The target was a helix-turn-helix transcriptional regulator from Paludisphaera.

Target sequence: MSCDGVEMGDSESHSAEWNELKREVSRRVREIRLELYGEHGGPMLASAIDVPYRNWVRYESGATMPGPALLRFLEVTGANPNWLLTGDGPRFSGQADQD

Starting antibody Fv, with heavy (HC) and light (LC) chains each numbered sequentially: VH: DVQLQESGPSLVKPSQTLSLTCSVTGDSSDDEIWSWIRKFPGNRLEYMGYVAFDGRAGYNPSLKSRISITRDTSKNQYYLDLNSVTTEDTATYYCANEDSDYWGQGTLVTVSA VL: DIVLTQSPATLSVTPGNSVSLSCRASQSVKDELHWYQQKSHESPRLLIKAASTLVSGIPSRFSGSGSGTDFTLSINSVETEDFGMYFCQQGYRWPVTFGGGTKLEIK

Predicted starting complex, target first:
Amino acid sequence: MSCDGVEMGDSESHSAEWNELKREVSRRVREIRLELYGEHGGPMLASAIDVPYRNWVRYESGATMPGPALLRFLEVTGANPNWLLTGDGPRFSGQADQD
Amino acid sequence: DVQLQESGPSLVKPSQTLSLTCSVTGDSSDDEIWSWIRKFPGNRLEYMGYVAFDGRAGYNPSLKSRISITRDTSKNQYYLDLNSVTTEDTATYYCANEDSDYWGQGTLVTVSA
Amino acid sequence: DIVLTQSPATLSVTPGNSVSLSCRASQSVKDELHWYQQKSHESPRLLIKAASTLVSGIPSRFSGSGSGTDFTLSINSVETEDFGMYFCQQGYRWPVTFGGGTKLEIK
């Protein structure tokens, strides 16, 4: 991410990059939920990490989880934080490289 | 500010599909989630469902097989389809954002033979 | 579904007096309990979010308290424009549900 003191137009471009990063993270959050809880399991995962369902819908749709919710999510699901944030590596922390 | 306006028929016959449109004007965020709520005679409110900016929708289980909520981002419009209506679907229908600080004016839909 | 039971169903009050409206949830909703006002021929208006947070633009005579299963909306010194329906809503567990409402009317 470039840290330049640019005008409003460049700020709009920078905001678009940030929004896309948030959407990618949300997509991976949803991927973990689908694998562990299925298509209709959003409410169950939200309950397991003690997050209001209203907020959970947002976290799967582009909103950033607050730190406490993220830590609970990682604890409950075993999702790999590096994969969640970057897309790199295995999806779950307990997974070893295969082969 | 954000303004919401419901539009659609005021009278629908039993067994038909009720179709409503929510038109949103003003500066809303790209990640807003939009919902449909209805108020029955007798002041009972029911949350019907939502649609997220990525097109995913969630529906009240009481309506699961009859309801569809969709969006057209280019028009900033959100749609409710309720199939196979009966007189028990007579209600005032509202659209609102998920935080519920913006509501449309409501549109009364009567289901009558 | 989480059932929200509001009481009383109707509350008659003389302007200037204070009132309290009750909402009880069938299971804990933590603080995710919201209060709405709906006057005749108007859309609902959010008054209190998250049990006790007054929404910007709502008069300070409104306040909310409670957590878990028992919640209260209080109106200090009721004014004539306050008459109408009041609903509680929970967004903690799917599906979102509303209480049956309390009608606040002039005595």

All structures and binding outcomes described here were predicted computationally rather than measured.

## HC D54R

HC D54R caused a large predicted loss of affinity. In CDR-H2, Asp54 had formed a salt bridge with target Arg30, whereas the mutant could not be placed reliably. The substitution probably turned an attraction into a repulsion.

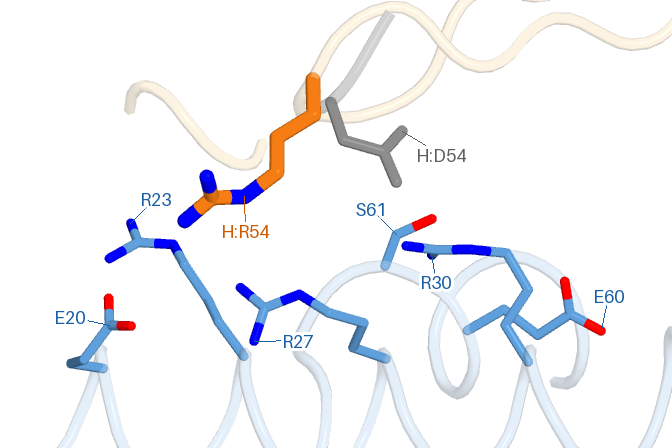
HC D54R overlaid on the parent's pose, with the old side chain gray, the new one orange and target residues, including Arg30, blue. Only one of the repeated predictions is pictured each time, with dashes for its possible hydrogen bonds; the text goes by what most predictions agree on, which may be fewer bonds.

## HC E98I + LC R93Y

Predicted affinity was about unchanged by HC E98I + LC R93Y, so the parent stayed. In CDR-H3, Ile98 packed against target Arg54 where glutamate had formed a salt bridge. LC Gln89 also lost its hydrogen bond to that arginine, but HC Asp99 gained a salt bridge to it, perhaps compensating. In CDR-L3, Tyr93 only grazed target Ser47, formerly hydrogen-bonded by LC Arg93.

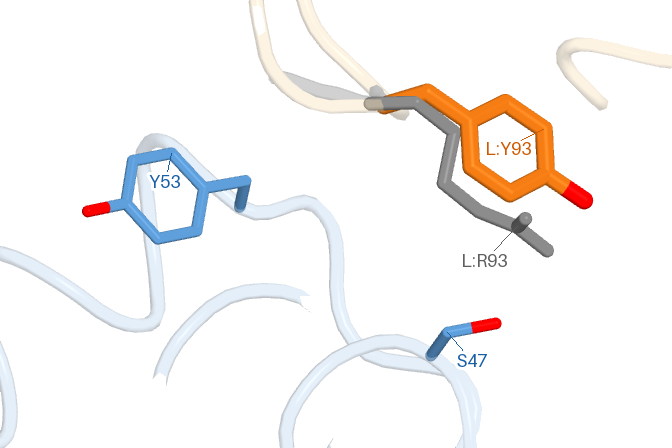
LC R93Y beside target Ser47 and Tyr53.

## LC Y92L

LC Y92L made little difference to predicted affinity and was not kept. Tyr92 in CDR-L3 had packed against target Pro52 and hydrogen-bonded to Asp50 and, backbone to backbone, Tyr53. The mutant adopted another pose, with leucine against target Tyr37, so the two side chains were compared in different surroundings.

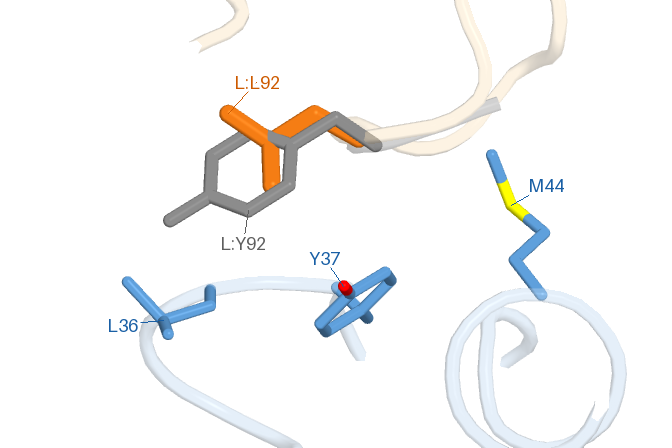
LC Y92L near target Leu36, Tyr37 and Met44, with the parent overlaid on the new pose.

## HC R56N

HC R56N increased predicted affinity and became the parent. Arg56 in CDR-H2 had made a salt bridge to target Glu60 and a hydrogen bond to Ser61, but sat close to target Arg30 and Arg33. Asparagine still packed against Arg30 and hydrogen-bonded to both Arg33 and Glu60, while the HC Ala57 backbone gained a bond to target His40. Relief of charge repulsion apparently outweighed the lost salt bridge.

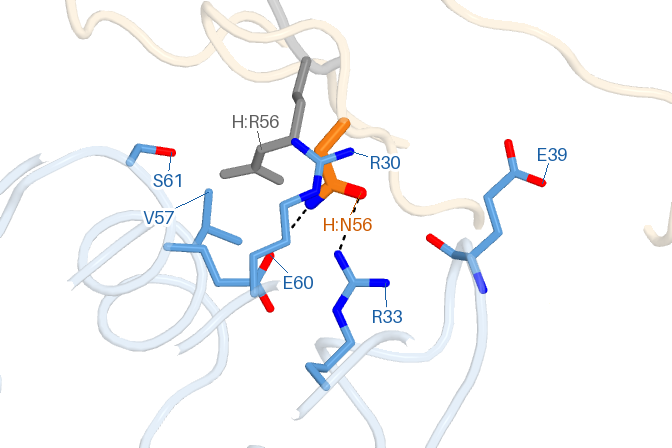
HC R56N among target Arg30, Arg33, Glu60 and Ser61.

## HC D30S + LC G91D

The HC D30S + LC G91D mutant was a better predicted binder, and both substitutions were carried forward. Gly91 in CDR-L3 had only brushed the target; aspartate formed a salt bridge with target Arg54, as did LC Glu32. Position 30 in CDR-H1 made no lasting contact before or after. Charge pairing around Arg54 is a plausible explanation, although the two substitutions were not separated.

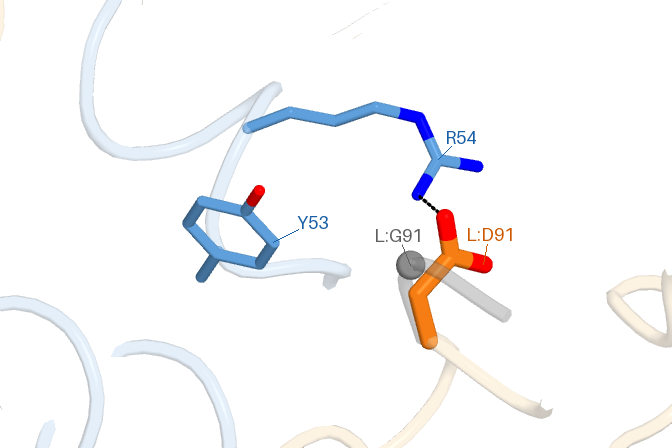
LC G91D beside target Tyr53 and Arg54.

## HC Y59K + HC E98K

With HC Y59K + HC E98K, predicted affinity decreased sharply. HC Tyr59 had rested against target His40, and HC Glu98 had paired with target Arg54. No dependable pose emerged for the mutant. A lysine facing Arg54 would probably be repelled, but either substitution could have done the damage.

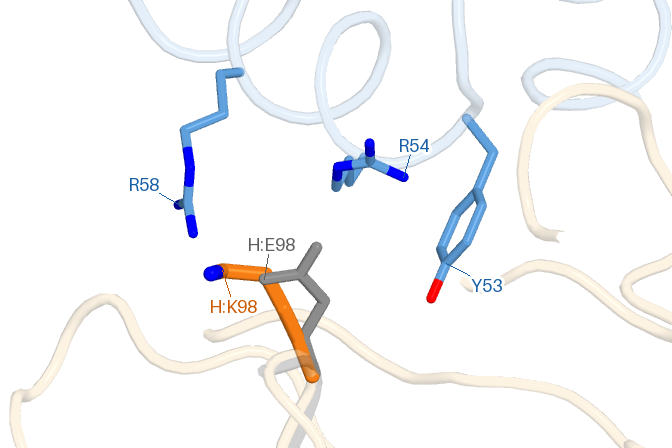
HC E98K overlaid on the parent's pose near target Tyr53, Arg54 and Arg58.

## HC Y50F

HC Y50F was a much poorer predicted binder. Tyr50 in CDR-H2 had packed against target Pro43, Tyr53 and Val57, and phenylalanine kept only the latter two. The pose shifted, and hydrogen bonds from other HC residues to target His40, Tyr53 and Arg58 disappeared. The hydroxyl had made no evident bond to the target in this parent, so its effect may have been indirect.

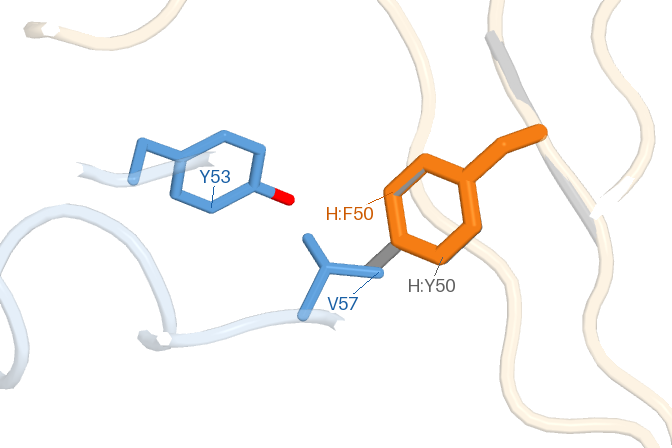
HC Y50F near target Tyr53 and Val57, with the parent overlaid on the new pose.

## LC Y92L revisited

On the current parent, LC Y92L gave a predicted gain and was kept. Tyrosine had by now contacted only target Asp50. Leucine gave up the hydrogen bond to it but packed along Asp50, Val51 and Pro52, suggesting a better fit to this loop. The value of the substitution thus depended on the rest of the binder.

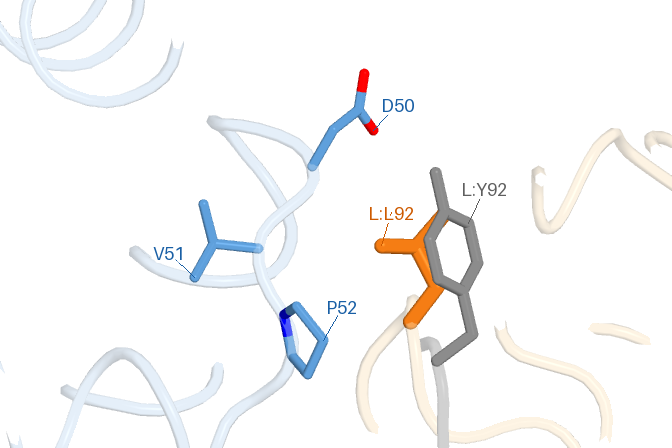
LC Y92L beside target Asp50, Val51 and Pro52.

## LC W94L

A large predicted loss followed LC W94L. Trp94 in CDR-L3 had spanned target Pro43, Met44 and Tyr53, with its backbone hydrogen-bonded to Ser47. The mutant's placement was uncertain, probably because leucine could not cover the surface that the broad indole ring had.

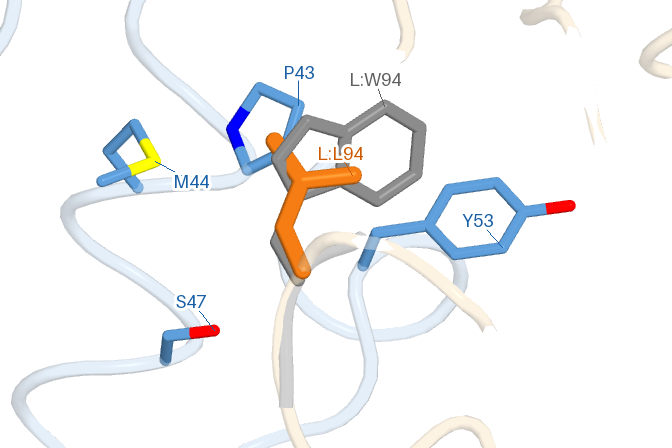
LC W94L overlaid on the parent's pose near target Pro43, Met44, Ser47 and Tyr53.

## LC D91S

LC D91S left predicted affinity about level, and aspartate was retained. Serine replaced the salt bridge to target Arg54 with a hydrogen bond, suggesting that a small polar partner was sufficient here.

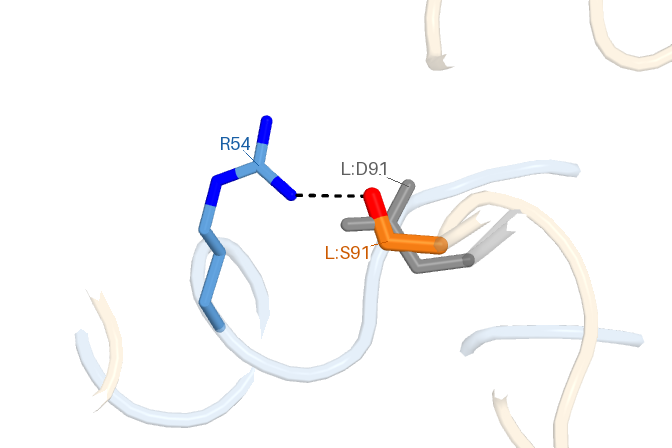
LC D91S beside target Arg54.

## HC F53T

Predicted affinity increased with HC F53T, which became the parent. Phe53 in CDR-H2 had lain against target Val57 and Ser61, whereas threonine made no persistent contact. In CDR-H1, however, the Ser30 backbone took over from Asp31 in bonding to target Arg58, HC Glu32 packed against that arginine, and HC Ile33 reached target Tyr53. Removing the ring may have let this neighboring loop settle closer.

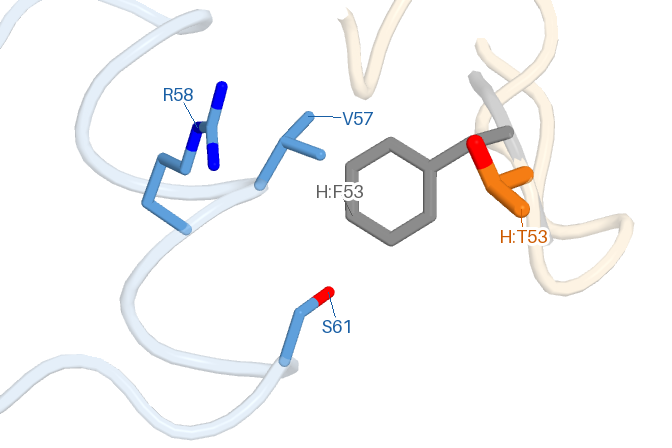
HC F53T near target Val57, Arg58 and Ser61.

## HC Y50W

HC Y50W greatly decreased predicted affinity. Tryptophan hydrogen-bonded to target Tyr53 and still touched Val57, but lost Pro43. The pose shifted and the newly gained CDR-H1 contacts were lost, as though the larger ring could not be accommodated in place.

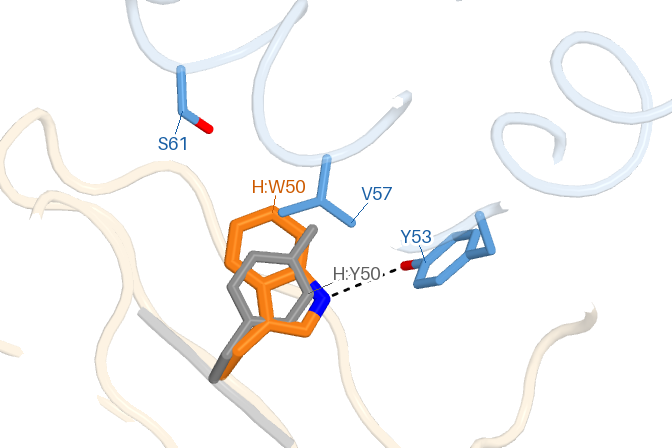
HC Y50W near target Tyr53, Val57 and Ser61, with the parent overlaid on the new pose.

## HC Y50P

HC Y50P produced no clear predicted gain or loss, and tyrosine stayed. Proline kept only the packing against target Tyr53. New contacts, from HC Ala52 to target Val57 and from HC Glu98 and LC Glu32 to target Arg54, may have offset some of what was lost.

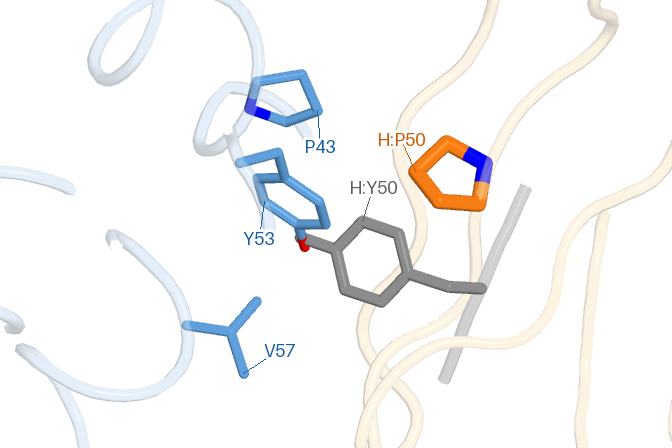
HC Y50P near target Pro43, Tyr53 and Val57.

## HC D31W

The HC D31W mutant roughly matched the parent in predicted affinity and was set aside. Either residue at this CDR-H1 position only skimmed target Arg58, so the extra bulk apparently found little to pack against.

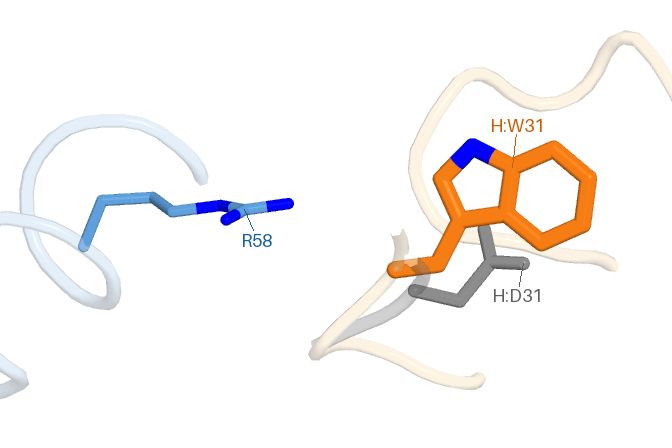
HC D31W beside target Arg58.

## HC N56P

Predicted affinity held steady with HC N56P, and the parent remained. Asparagine now made only glancing contacts with target Arg33, Glu39 and Glu60, while proline packed against target Arg30. This supported the idea that removing the positive charge mattered more than asparagine's hydrogen bonds.

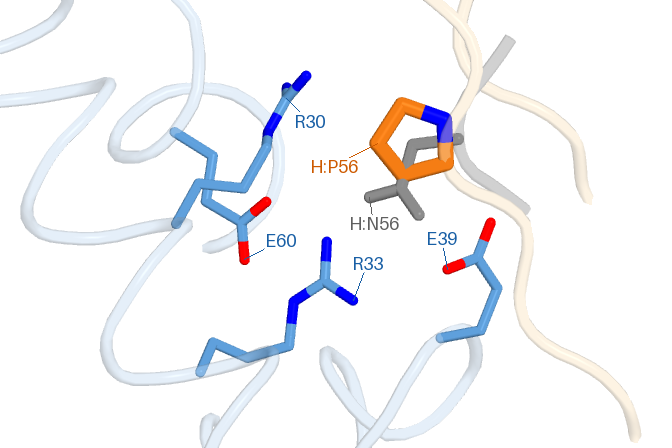
HC N56P among target Arg30, Arg33, Glu39 and Glu60.

## HC Y50T

HC Y50T brought a large predicted loss. Like proline, threonine packed only against target Tyr53, and framework HC Tyr47 lost its hydrogen bond to that residue. Here HC Tyr59 also left target His40, and LC Val96 left target Tyr53. The contacts did not fully explain why proline had been tolerated and threonine was not.

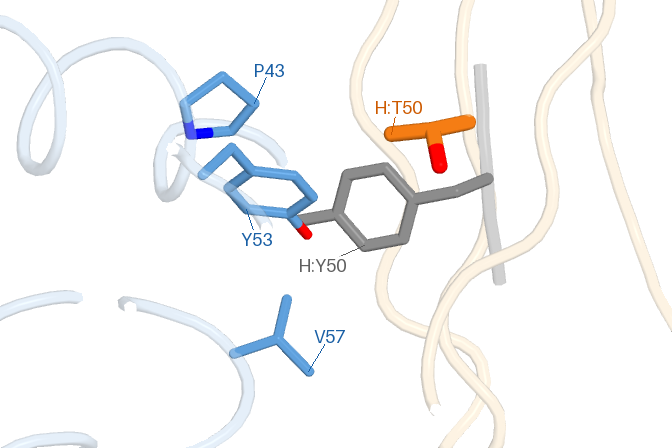
HC Y50T near target Pro43, Tyr53 and Val57.

## LC D91V

LC D91V made a far poorer predicted binder. Aspartate had packed against target Tyr53 and paired with Arg54, but the mutant had no well-defined pose. Valine probably put branched, nonpolar bulk beside the arginine, where aspartate and serine had offered an oxygen and glycine had left room.

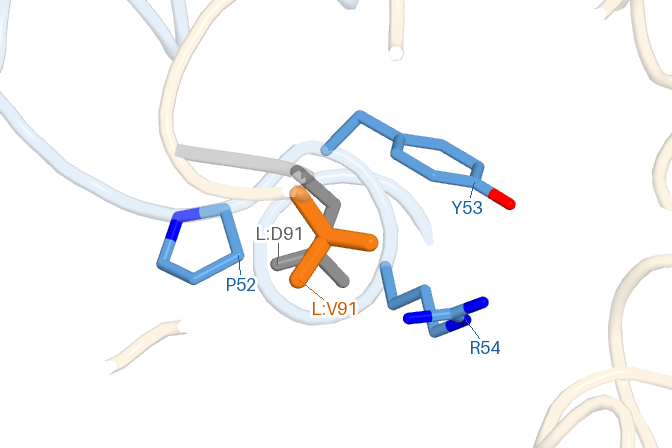
LC D91V overlaid on the parent's pose near target Pro52, Tyr53 and Arg54.

## The final design and the target's preferences

The best design combined HC D30S + HC F53T + HC R56N + LC G91D + LC Y92L. It was a far better predicted binder than the starting Fv, with a confidently modelled interface.

Final sequence: VH: DVQLQESGPSLVKPSQTLSLTCSVTGDSSSDEIWSWIRKFPGNRLEYMGYVATDGNAGYNPSLKSRISITRDTSKNQYYLDLNSVTTEDTATYYCANEDSDYWGQGTLVTVSA VL: DIVLTQSPATLSVTPGNSVSLSCRASQSVKDELHWYQQKSHESPRLLIKAASTLVSGIPSRFSGSGSGTDFTLSINSVETEDFGMYFCQQDLRWPVTFGGGTKLEIK

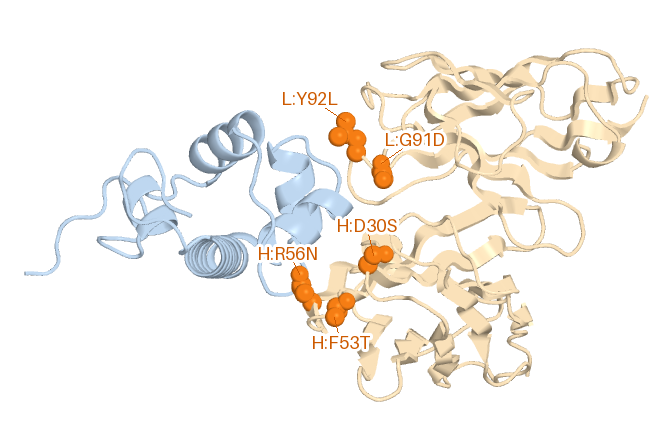
The final complex, with the target pale blue, the binder pale orange and the substituted side chains as orange spheres.

The predictions favored an aromatic center, with HC Tyr50 and LC Trp94 together covering target Pro43, Met44, Tyr53 and Val57, supported by HC Ile33, HC Tyr47 and LC Val96. Leucine was a poor replacement for LC Trp94, and of the replacements tried for HC Tyr50, only proline was tolerated. Beside this patch, leucine at LC 92 suited the target's Asp50 loop once the earlier substitutions were present.

Around that center, the target's arginines favored acidic or polar partners: aspartate at HC 54 for Arg30, and aspartate or serine at LC 91 for Arg54. An uncharged residue was preferred at HC 56, and threonine over phenylalanine at HC 53. The predictions argued against nonpolar bulk at LC 91 and against positive charge at HC 54, HC 56 and possibly HC 98, where lysine was tested only in a double mutant.